Client: The target is thioredoxin from Dialister, with this sequence: MIQPIKGVEKVNEVISGGNVIIGVSAPWCGYCRRLRPILEKISEEIDVPIYGLNFDEDQAVAEKYEVDTIPTLLFFRDGKPVDSIVGYGNVGYSELMEFVNKNNVK

The starting minibinder is: SEEEYLAEAEEEDEGGDYVSPEMFMKFVNRQFAYLKSKGITDGEELRLLKRIIRRIIERNKGKKPTERIANLIWRLFRRVLRAAQ

The predicted pose of the binder on its target:
């Protein structure tokens, strides 16, 4: 289950330990809406928490992590960004699982 | 570069999803409000952004904007913000 988060302080809290994924999206984004059920399924299959961020209310977070396109998944390890993937176009379950698996290491 | 953004904005959009005009304009207005809140109210990059947005709106008059176009505009807003820092 993807938990919504809001604000730089909350982002800092959830990324502080372990492997964490933040999905950056917006209400106007149809790719984000179609990607959501795929991400929900993946969230049930992996041990990495996935949080959802609506950039419309958190532009400072998008600025900090240089998110220029949505949807974007940010992979964090112990509070640091280690990778990202842009979900625009032909990104689906297989591509997202590969992204998670290559980054879900110690 | 302006030429790269214009070329991307002029690409044909095959099978892409559309954004409601209302949600699109709300998005654009929020981005300008954010730029204003950061003190960015003038400058060469802002003038470029406004020109490109005007061309996109004119070329898509009577059509729903696509997600690709909305993402292009988002990238331009991000560029303006970075240039001011």
């Amino acid at each position: 289950m993807i938990q919504p988060i809001k604000g730089v302080e909350k982002v800092n809290e959830v990324i502080s330990g372990g492997n964490v994924i933040i999905g950056v999206s917006a209400p106007w984004c149809g790719y984000c809406r179609r990607l959501r059920p795929i991400l929900e399924k993946i969230s049930e299959e992996i041990d990495v928490p996935i949080y959802g961020l609506n950039f419309d209310e958190d532009q400072a977070v998008a600025e900090k992590y240089e998110v220029d396109t949505i949807p974007t998944l940010l992979f964090f390890r112990d509070g640091k960004p280690v990778d990202s993937i842009v979900g625009y176009g032909n990104v689906g379950y297989s591509e997202l699982m590969e992204f998670v698996n290559k980054n879900n290491v110690k | 570069s302006e030429e790269e953004y214009l070329a991307e904005a002029e690409e044909e959009d095959e099978g892409g999803d559309y954004v409601s005009p209302e949600m699109f304009m709300k998005f654009v207005n929020r981005q300008f409000a954010y730029l204003k809140s950061k003190g960015i109210t003038d400058g060469e990059e802002l003038r470029l952004l406004k020109r490109i947005i005007r061309r996109i709106i004119e070329r898509n008059k009577g059509k729903k904007p696509t997600e690709r176009i909305a993402n292009l505009i988002w990238r331009l807003f991000r560029r303006v913000l970075r240039a001011a820092q």

Consultant: All the structures and binding effects we discuss are computed predictions, not measurements.

Client: Can you tell me whether changing the binder by p.Phe27Leu, p.Gln31Ile, p.Leu81Met and p.Gln85Met damages the interface?

Consultant: Yes, predicted binding suffers. The binder loses an aromatic ring and two polar amides, but neither version has a reliable placement on the target, so contacts cannot explain the drop. The start remains the best design so far.

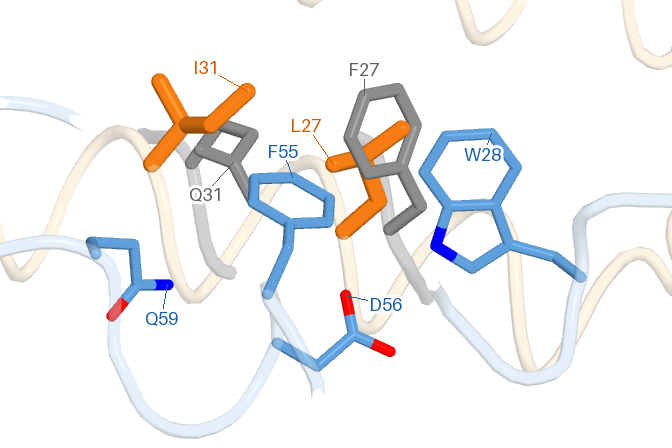
Binder changes p.Phe27Leu and p.Gln31Ile, with old side chains in gray, new ones in orange, and target Trp28, Phe55, Asp56 and Gln59 in blue. Only one of the repeated predictions is pictured each time, with dashes for its possible hydrogen bonds; a bond that most other predictions lack is treated as absent in the text.

Client: Would p.Glu67Leu be a gain or a loss for binding?

Consultant: Neither one, by the prediction. Replacing this acid in the binder's fourth helix with a hydrophobic side chain leaves the binding mode unresolved.

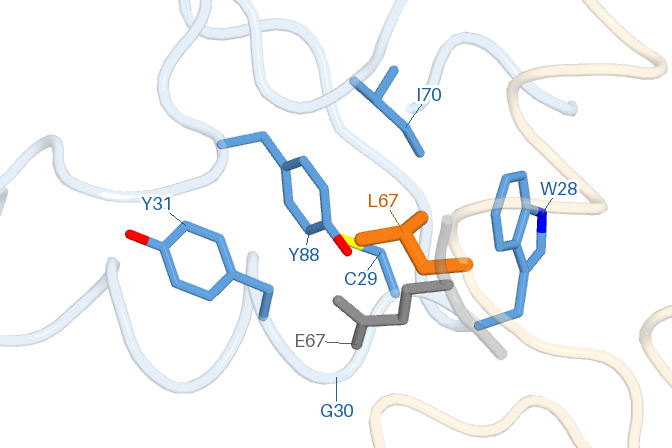
Binder change p.Glu67Leu, with target Trp28, Cys29, Gly30 and Tyr31.

Client: And p.Glu67Phe: keep or toss, binding-wise?

Consultant: Either, as modelled binding is about the same. An aromatic ring settles the binder no better than leucine does, so we stay with the start.

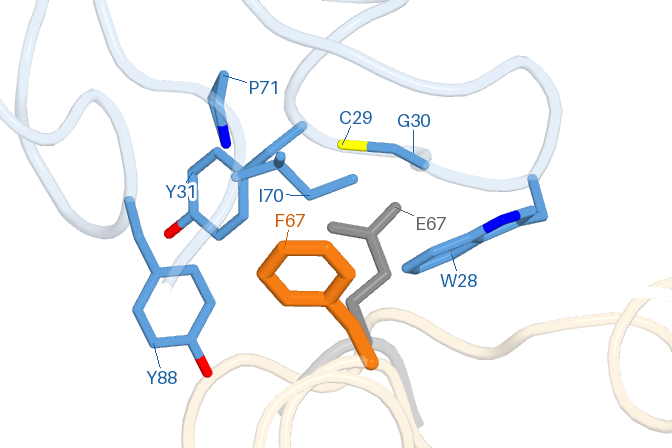
Binder change p.Glu67Phe, with target Trp28, Tyr31, Ile70 and Tyr88.

Client: Is the p.Arg68Lys variant a weaker or stronger partner for the target?

Consultant: Apparently neither, as computed. The swap preserves the positive charge, and where the binder sits remains uncertain.

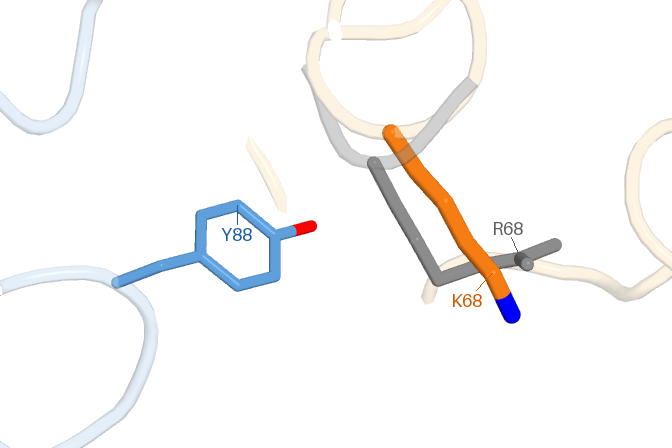
Binder change p.Arg68Lys, with target Tyr88.

Client: My colleague thinks the design with p.Met23Phe, p.Glu67Leu, p.Ala70Val and p.Arg82Asn binds more poorly than the best design so far. Is that true?

Consultant: No, predicted binding is comparable. Added hydrophobic bulk on the second and fourth helices yields no dependable contacts, and none of these changes carries forward.

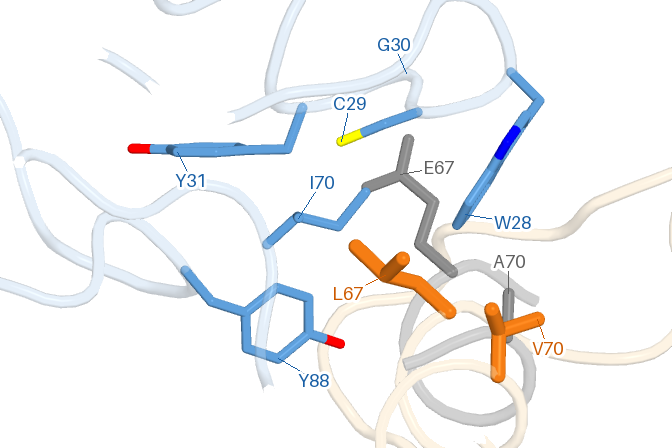
Binder changes p.Glu67Leu and p.Ala70Val, with target Trp28, Cys29, Gly30 and Tyr31.

Client: Do p.Arg68Phe and p.Asn71Tyr together damage the interface?

Consultant: No, binding is expected to hold. Two more aromatic rings on the fourth helix still give no clear docking arrangement to interpret.

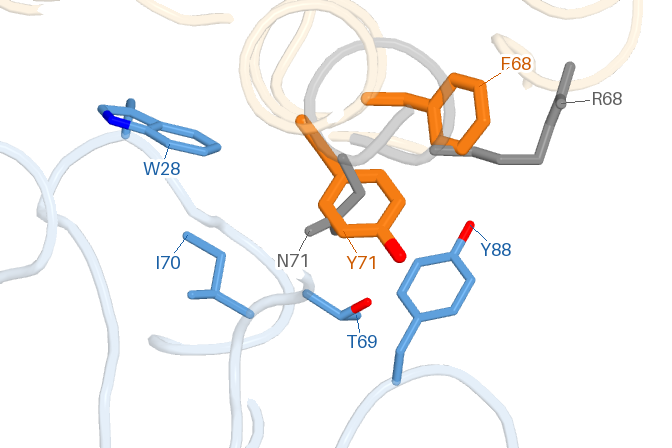
Binder changes p.Asn71Tyr and p.Arg68Phe, with target Trp28, Thr69, Ile70 and Tyr88.

Client: Would p.Glu67Asp with p.Ala70Phe be a gain or a loss?

Consultant: Neither in predicted binding, although this design, unlike the start, has contacts we can describe. Binder Asp67 hydrogen-bonds to the backbone of target Gly30 and Tyr31, and binder Phe70 rests against target Trp28. Carboxylates suit backbone NH groups, and aromatic rings pack well together, but plausible contacts bring no overall advantage here. The start is still the best design so far.

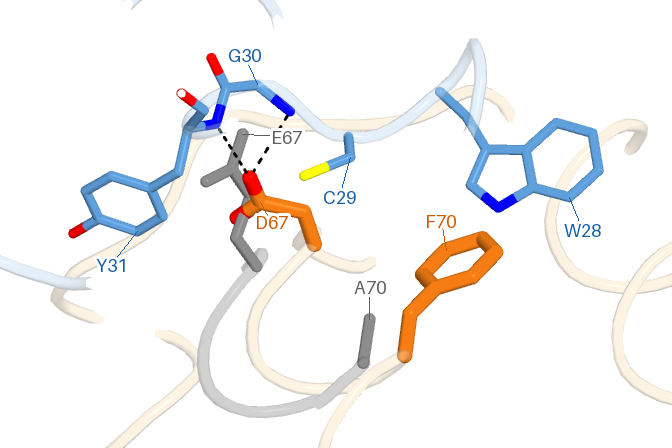
Binder changes p.Glu67Asp and p.Ala70Phe, with target Trp28, Cys29, Gly30 and Tyr31.

Client: What about p.Glu67Val: keep or toss?

Consultant: Either; computed binding is essentially unaffected. Like leucine and phenylalanine at this position, valine leaves the binder without a trustworthy placement, and the glutamate stays.

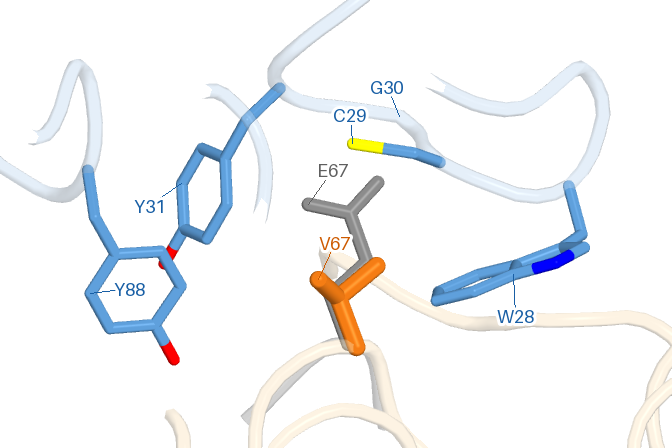
Binder change p.Glu67Val, with target Trp28, Cys29, Gly30, Tyr31 and Tyr88.

Client: Does p.Arg75His make a weaker or stronger partner?

Consultant: Neither, the prediction suggests. A long cation on the fourth helix becomes a shorter, mostly neutral ring, with no reliable contacts before or after.

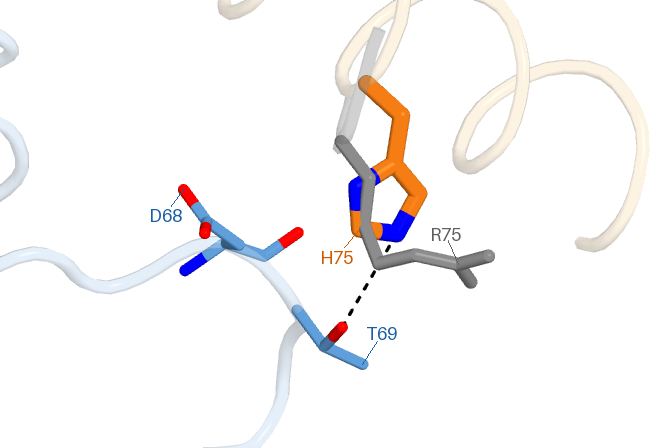
Binder change p.Arg75His, with target Asp68 and Thr69.

Client: Is it true, as my colleague suspects, that p.Gln31Lys with p.Tyr34Glu binds more poorly than the best design so far?

Consultant: Yes, the prediction agrees with your colleague. Two neutral side chains on the second helix become charged, and one loses its ring. Without a well-defined complex I cannot say which matters, and both changes are dropped.

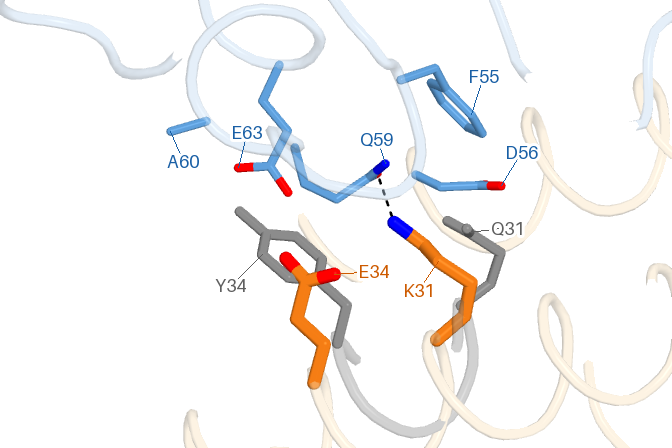
Binder changes p.Tyr34Glu and p.Gln31Lys, with target Phe55, Gln59, Ala60 and Glu63.

Client: Could you tell me whether p.Trp74Leu harms the interface?

Consultant: No, it is predicted to benefit binding greatly, making this the best design so far. The previously unsettled binder now takes a definite position, with its Leu74, on the fourth helix, nestled against target Phe55, Asp68, Thr69 and Ile70. My inference is that tryptophan is too bulky for this partly hydrophobic patch, whereas leucine fills it and lets the helix lie close.

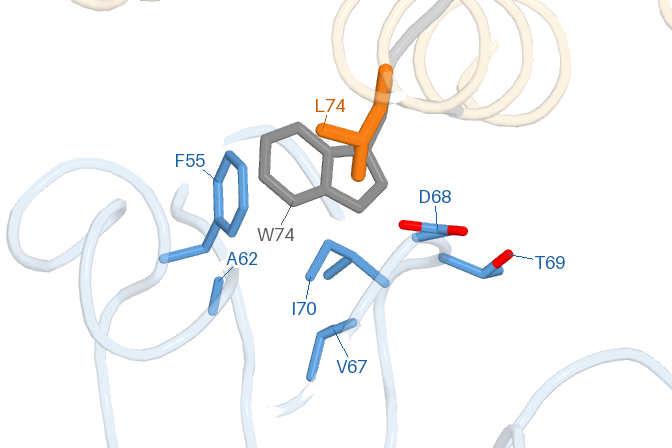
Binder change p.Trp74Leu, with target Phe55, Asp68, Thr69 and Ile70.

Client: With that leucine carried forward, would p.Arg30Lys be a gain or a loss?

Consultant: Neither one, as modelled. Binder Arg30, on the second helix, lies against target Asp56, forms a salt bridge with it, and hydrogen-bonds through its backbone to target Gln59. Lysine keeps the packing and the backbone bond but loses the bridge, and binder Asn71 stops touching target Ile70. Those losses seem tolerable, but with nothing gained the arginine stays.

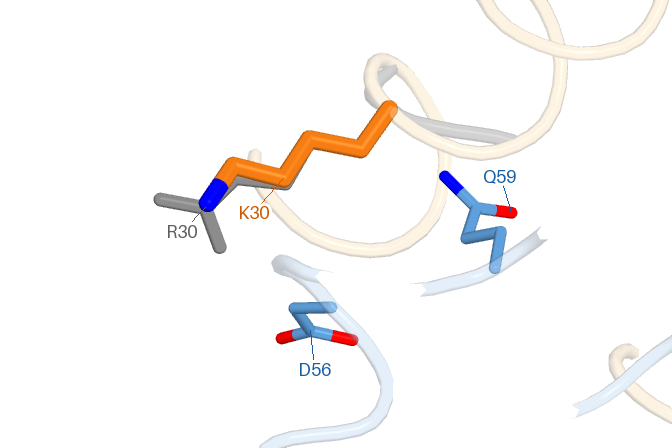
Binder change p.Arg30Lys, with target Asp56 and Gln59.

Client: Take p.Tyr34Phe, p.Lys38Gly, p.Arg68Asn and p.Arg78Glu together: keep or toss?

Consultant: Toss; predicted binding worsens, and the binder docks differently. Beforehand, target Glu63 takes a hydrogen bond from binder Tyr34 and a salt bridge from binder Lys38. Binder Arg78 bonds to that glutamate's backbone and pairs with target Asp68, while binder Arg68 contacts target Tyr88.

Afterwards, binder Gly38 and Asn68 have no lasting contacts, binder Phe34 moves to target Asp68 and Thr69, and binder Glu78 meets target Tyr31, Tyr88 and Gly89. Removing a hydroxyl and positive charges probably spoils the match to an acidic surface, though no single change can be blamed.

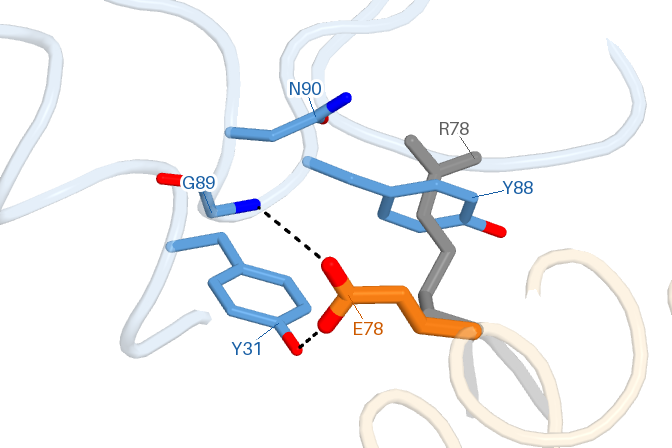
Binder change p.Arg78Glu, with the old binder laid onto the new pose, and target Tyr31, Tyr88, Gly89 and Asn90.

Client: Is the p.Leu74Ala variant a weaker or stronger partner?

Consultant: Weaker, it appears from the prediction. Alanine still reaches target Phe55 but gives up target Asp68, Thr69 and Ile70. Other contacts shift too: binder Arg30 switches its salt bridge from target Asp56 to Glu57, and binder Gln31 leaves target Phe55. With alanine apparently too small and tryptophan too large, the site seems to favor an intermediate size. We keep leucine.

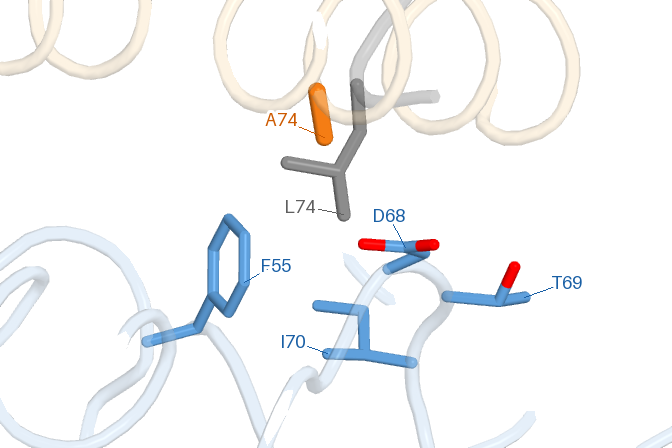
Binder change p.Leu74Ala, with target Phe55, Asp68, Thr69 and Ile70.

Client: My colleague expects poorer binding from p.Asp42Glu, p.Pro65Phe, p.Glu67Asp and p.Ala70Phe combined. Do you agree?

Consultant: No, it is predicted to bind more strongly, and all four changes join the best design so far. Binder Asp67 keeps the glutamate's hydrogen bonds to the backbone of target Gly30 and Tyr31, and now also fits against target Cys29 and Tyr31. Binder Phe70 offers target Trp28 a broader surface than alanine does. Elsewhere, binder Asp13 gains hydrogen bonds to target Tyr31 and Tyr88, and the backbone of binder Gly15 bonds to target Tyr31, although binder Asn71 loses its packing with target Ile70.

Binder loop positions 42 and 65 make no sustained contact before or after, so the helix changes are the likelier contributors, but that is an inference. The same pair makes little difference in the starting design, so it may help only once binder Leu74 seats the helix.

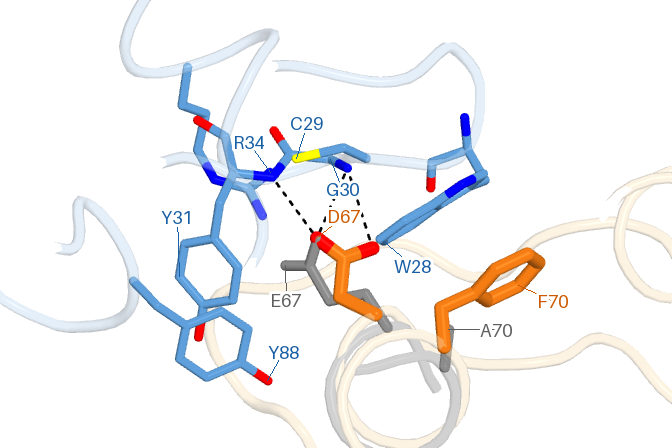
Binder changes p.Glu67Asp and p.Ala70Phe, with target Trp28, Cys29, Gly30, Tyr31, Arg34 and Tyr88.

Client: Would you be able to tell me whether p.Phe77Met damages the interface?

Consultant: No, modelled binding benefits, and this becomes the best design so far. Binder Phe77, on the fourth helix, has no persistent contact, and methionine only grazes target Gln59. Meanwhile, binder Arg30 loses its backbone bond to target Gln59, binder Gln31 its packing with target Phe55, and binder Arg82 its salt bridge with target Asp68. The contacts do not explain the improvement.

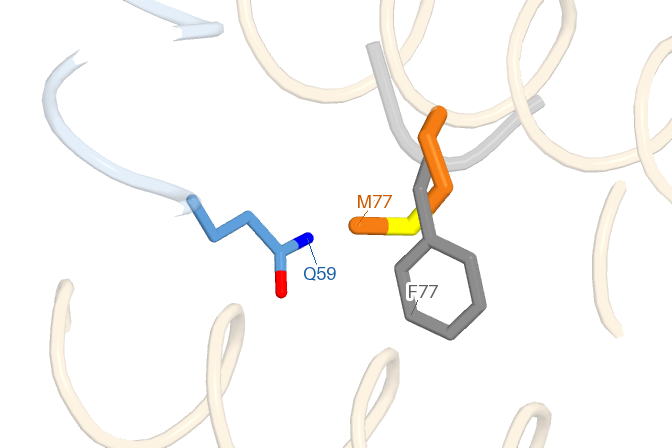
Binder change p.Phe77Met, with target Gln59.

Client: Would adding p.Gly15Asp and p.Ile69Asn be a gain or a loss?

Consultant: A predicted gain, so both carry forward. In a binder loop, the backbone of Gly15 hydrogen-bonds to target Tyr31 and Arg34, and its aspartate replacement keeps only the latter bond. Binder position 69, on the fourth helix, has no regular contact in either form. Binder Asp67 gains packing with target Gly30, while binder Asp13 and Arg68 lose hydrogen bonds to target Tyr88. Extra negative charge near target Arg34 might help, but the new aspartate shows no salt bridge, and the effects of the two changes cannot be separated.

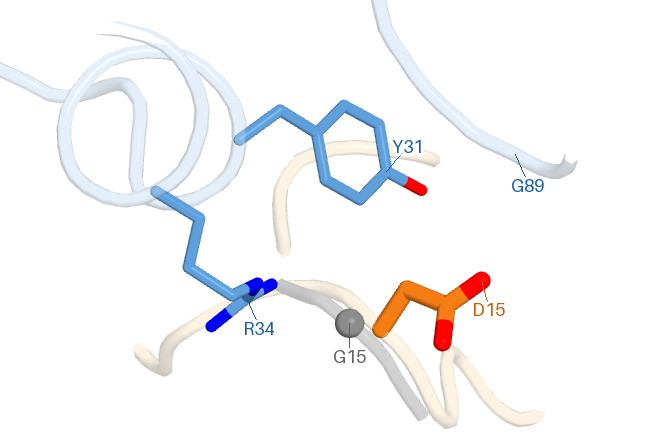
Binder change p.Gly15Asp, with target Tyr31, Arg34 and Gly89.

Client: And p.Phe27Ile with p.Arg75Asn: keep or toss?

Consultant: Toss; computed binding worsens sharply. Binder Ile27, on the second helix, still touches target Trp28 as phenylalanine does, but binder Val19, Met23 and Leu74 all lose contact with that ring. Binder Asn75 trades the arginine's packing against target Asp68 for a hydrogen bond between their backbones. New contacts from binder Asn71 to target Thr69 and binder Arg78 to target Val67 do not compensate. I suspect the cost lies in breaking up the hydrophobic cluster around target Trp28, though either change could be responsible.

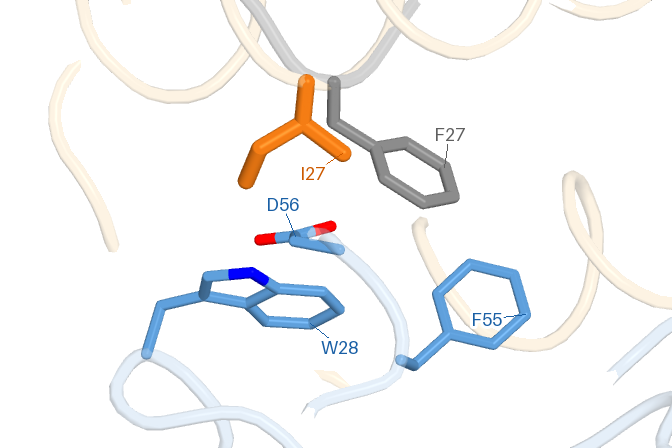
Binder change p.Phe27Ile, with target Trp28, Phe55 and Asp56.

Client: Which design is best overall?

Consultant: The one combining p.Gly15Asp, p.Asp42Glu, p.Pro65Phe, p.Glu67Asp, p.Ile69Asn, p.Ala70Phe, p.Trp74Leu and p.Phe77Met. It is predicted to bind far better than the start, with a confidently modelled interface.

Its sequence is: SEEEYLAEAEEEDEDGDYVSPEMFMKFVNRQFAYLKSKGITEGEELRLLKRIIRRIIERNKGKKFTDRNFNLILRLMRRVLRAAQ

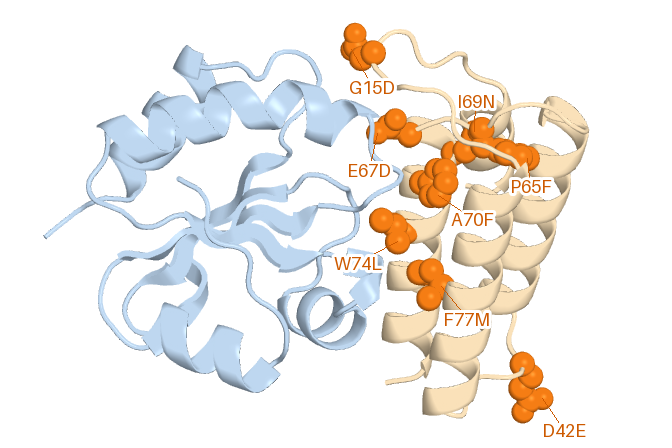
The whole final complex, with the target in pale blue, the binder in pale orange, and side chains that differ from the start as orange spheres.

Client: So what does this target want from a binder?

Consultant: Most clearly, the predictions favor a medium-sized hydrophobic side chain at binder position 74, where leucine meets target Trp28, Phe55, Asp68 and Ile70. They also favor surrounding target Trp28 with nonpolar groups, here binder Val19, Met23, Phe27 and Phe70. Methionine is preferred to phenylalanine at binder position 77, for unclear reasons.

Around that core, the favored design has two kinds of polar edge. On one, binder Asp67 accepts hydrogen bonds from the backbone of target Gly30 and Tyr31, while an acidic binder loop bearing Asp13, Asp15 and Asp17 meets target Tyr31, Arg33 and Arg34. On the other, cations and hydrogen-bond donors face the target's acids: binder Arg30 at target Asp56, binder Tyr34 and Lys38 at target Glu63, binder Arg75 and Arg78 at target Asp68, and binder Arg78 and Arg82 at target Glu66. Lysine serves about as well at binder position 30.

The predictions argue against tryptophan or alanine at binder position 74. With less certainty about individual residues, since those changes come in groups, they also argue against removing or reversing the charges facing the acidic patch, and against loosening the cluster around target Trp28.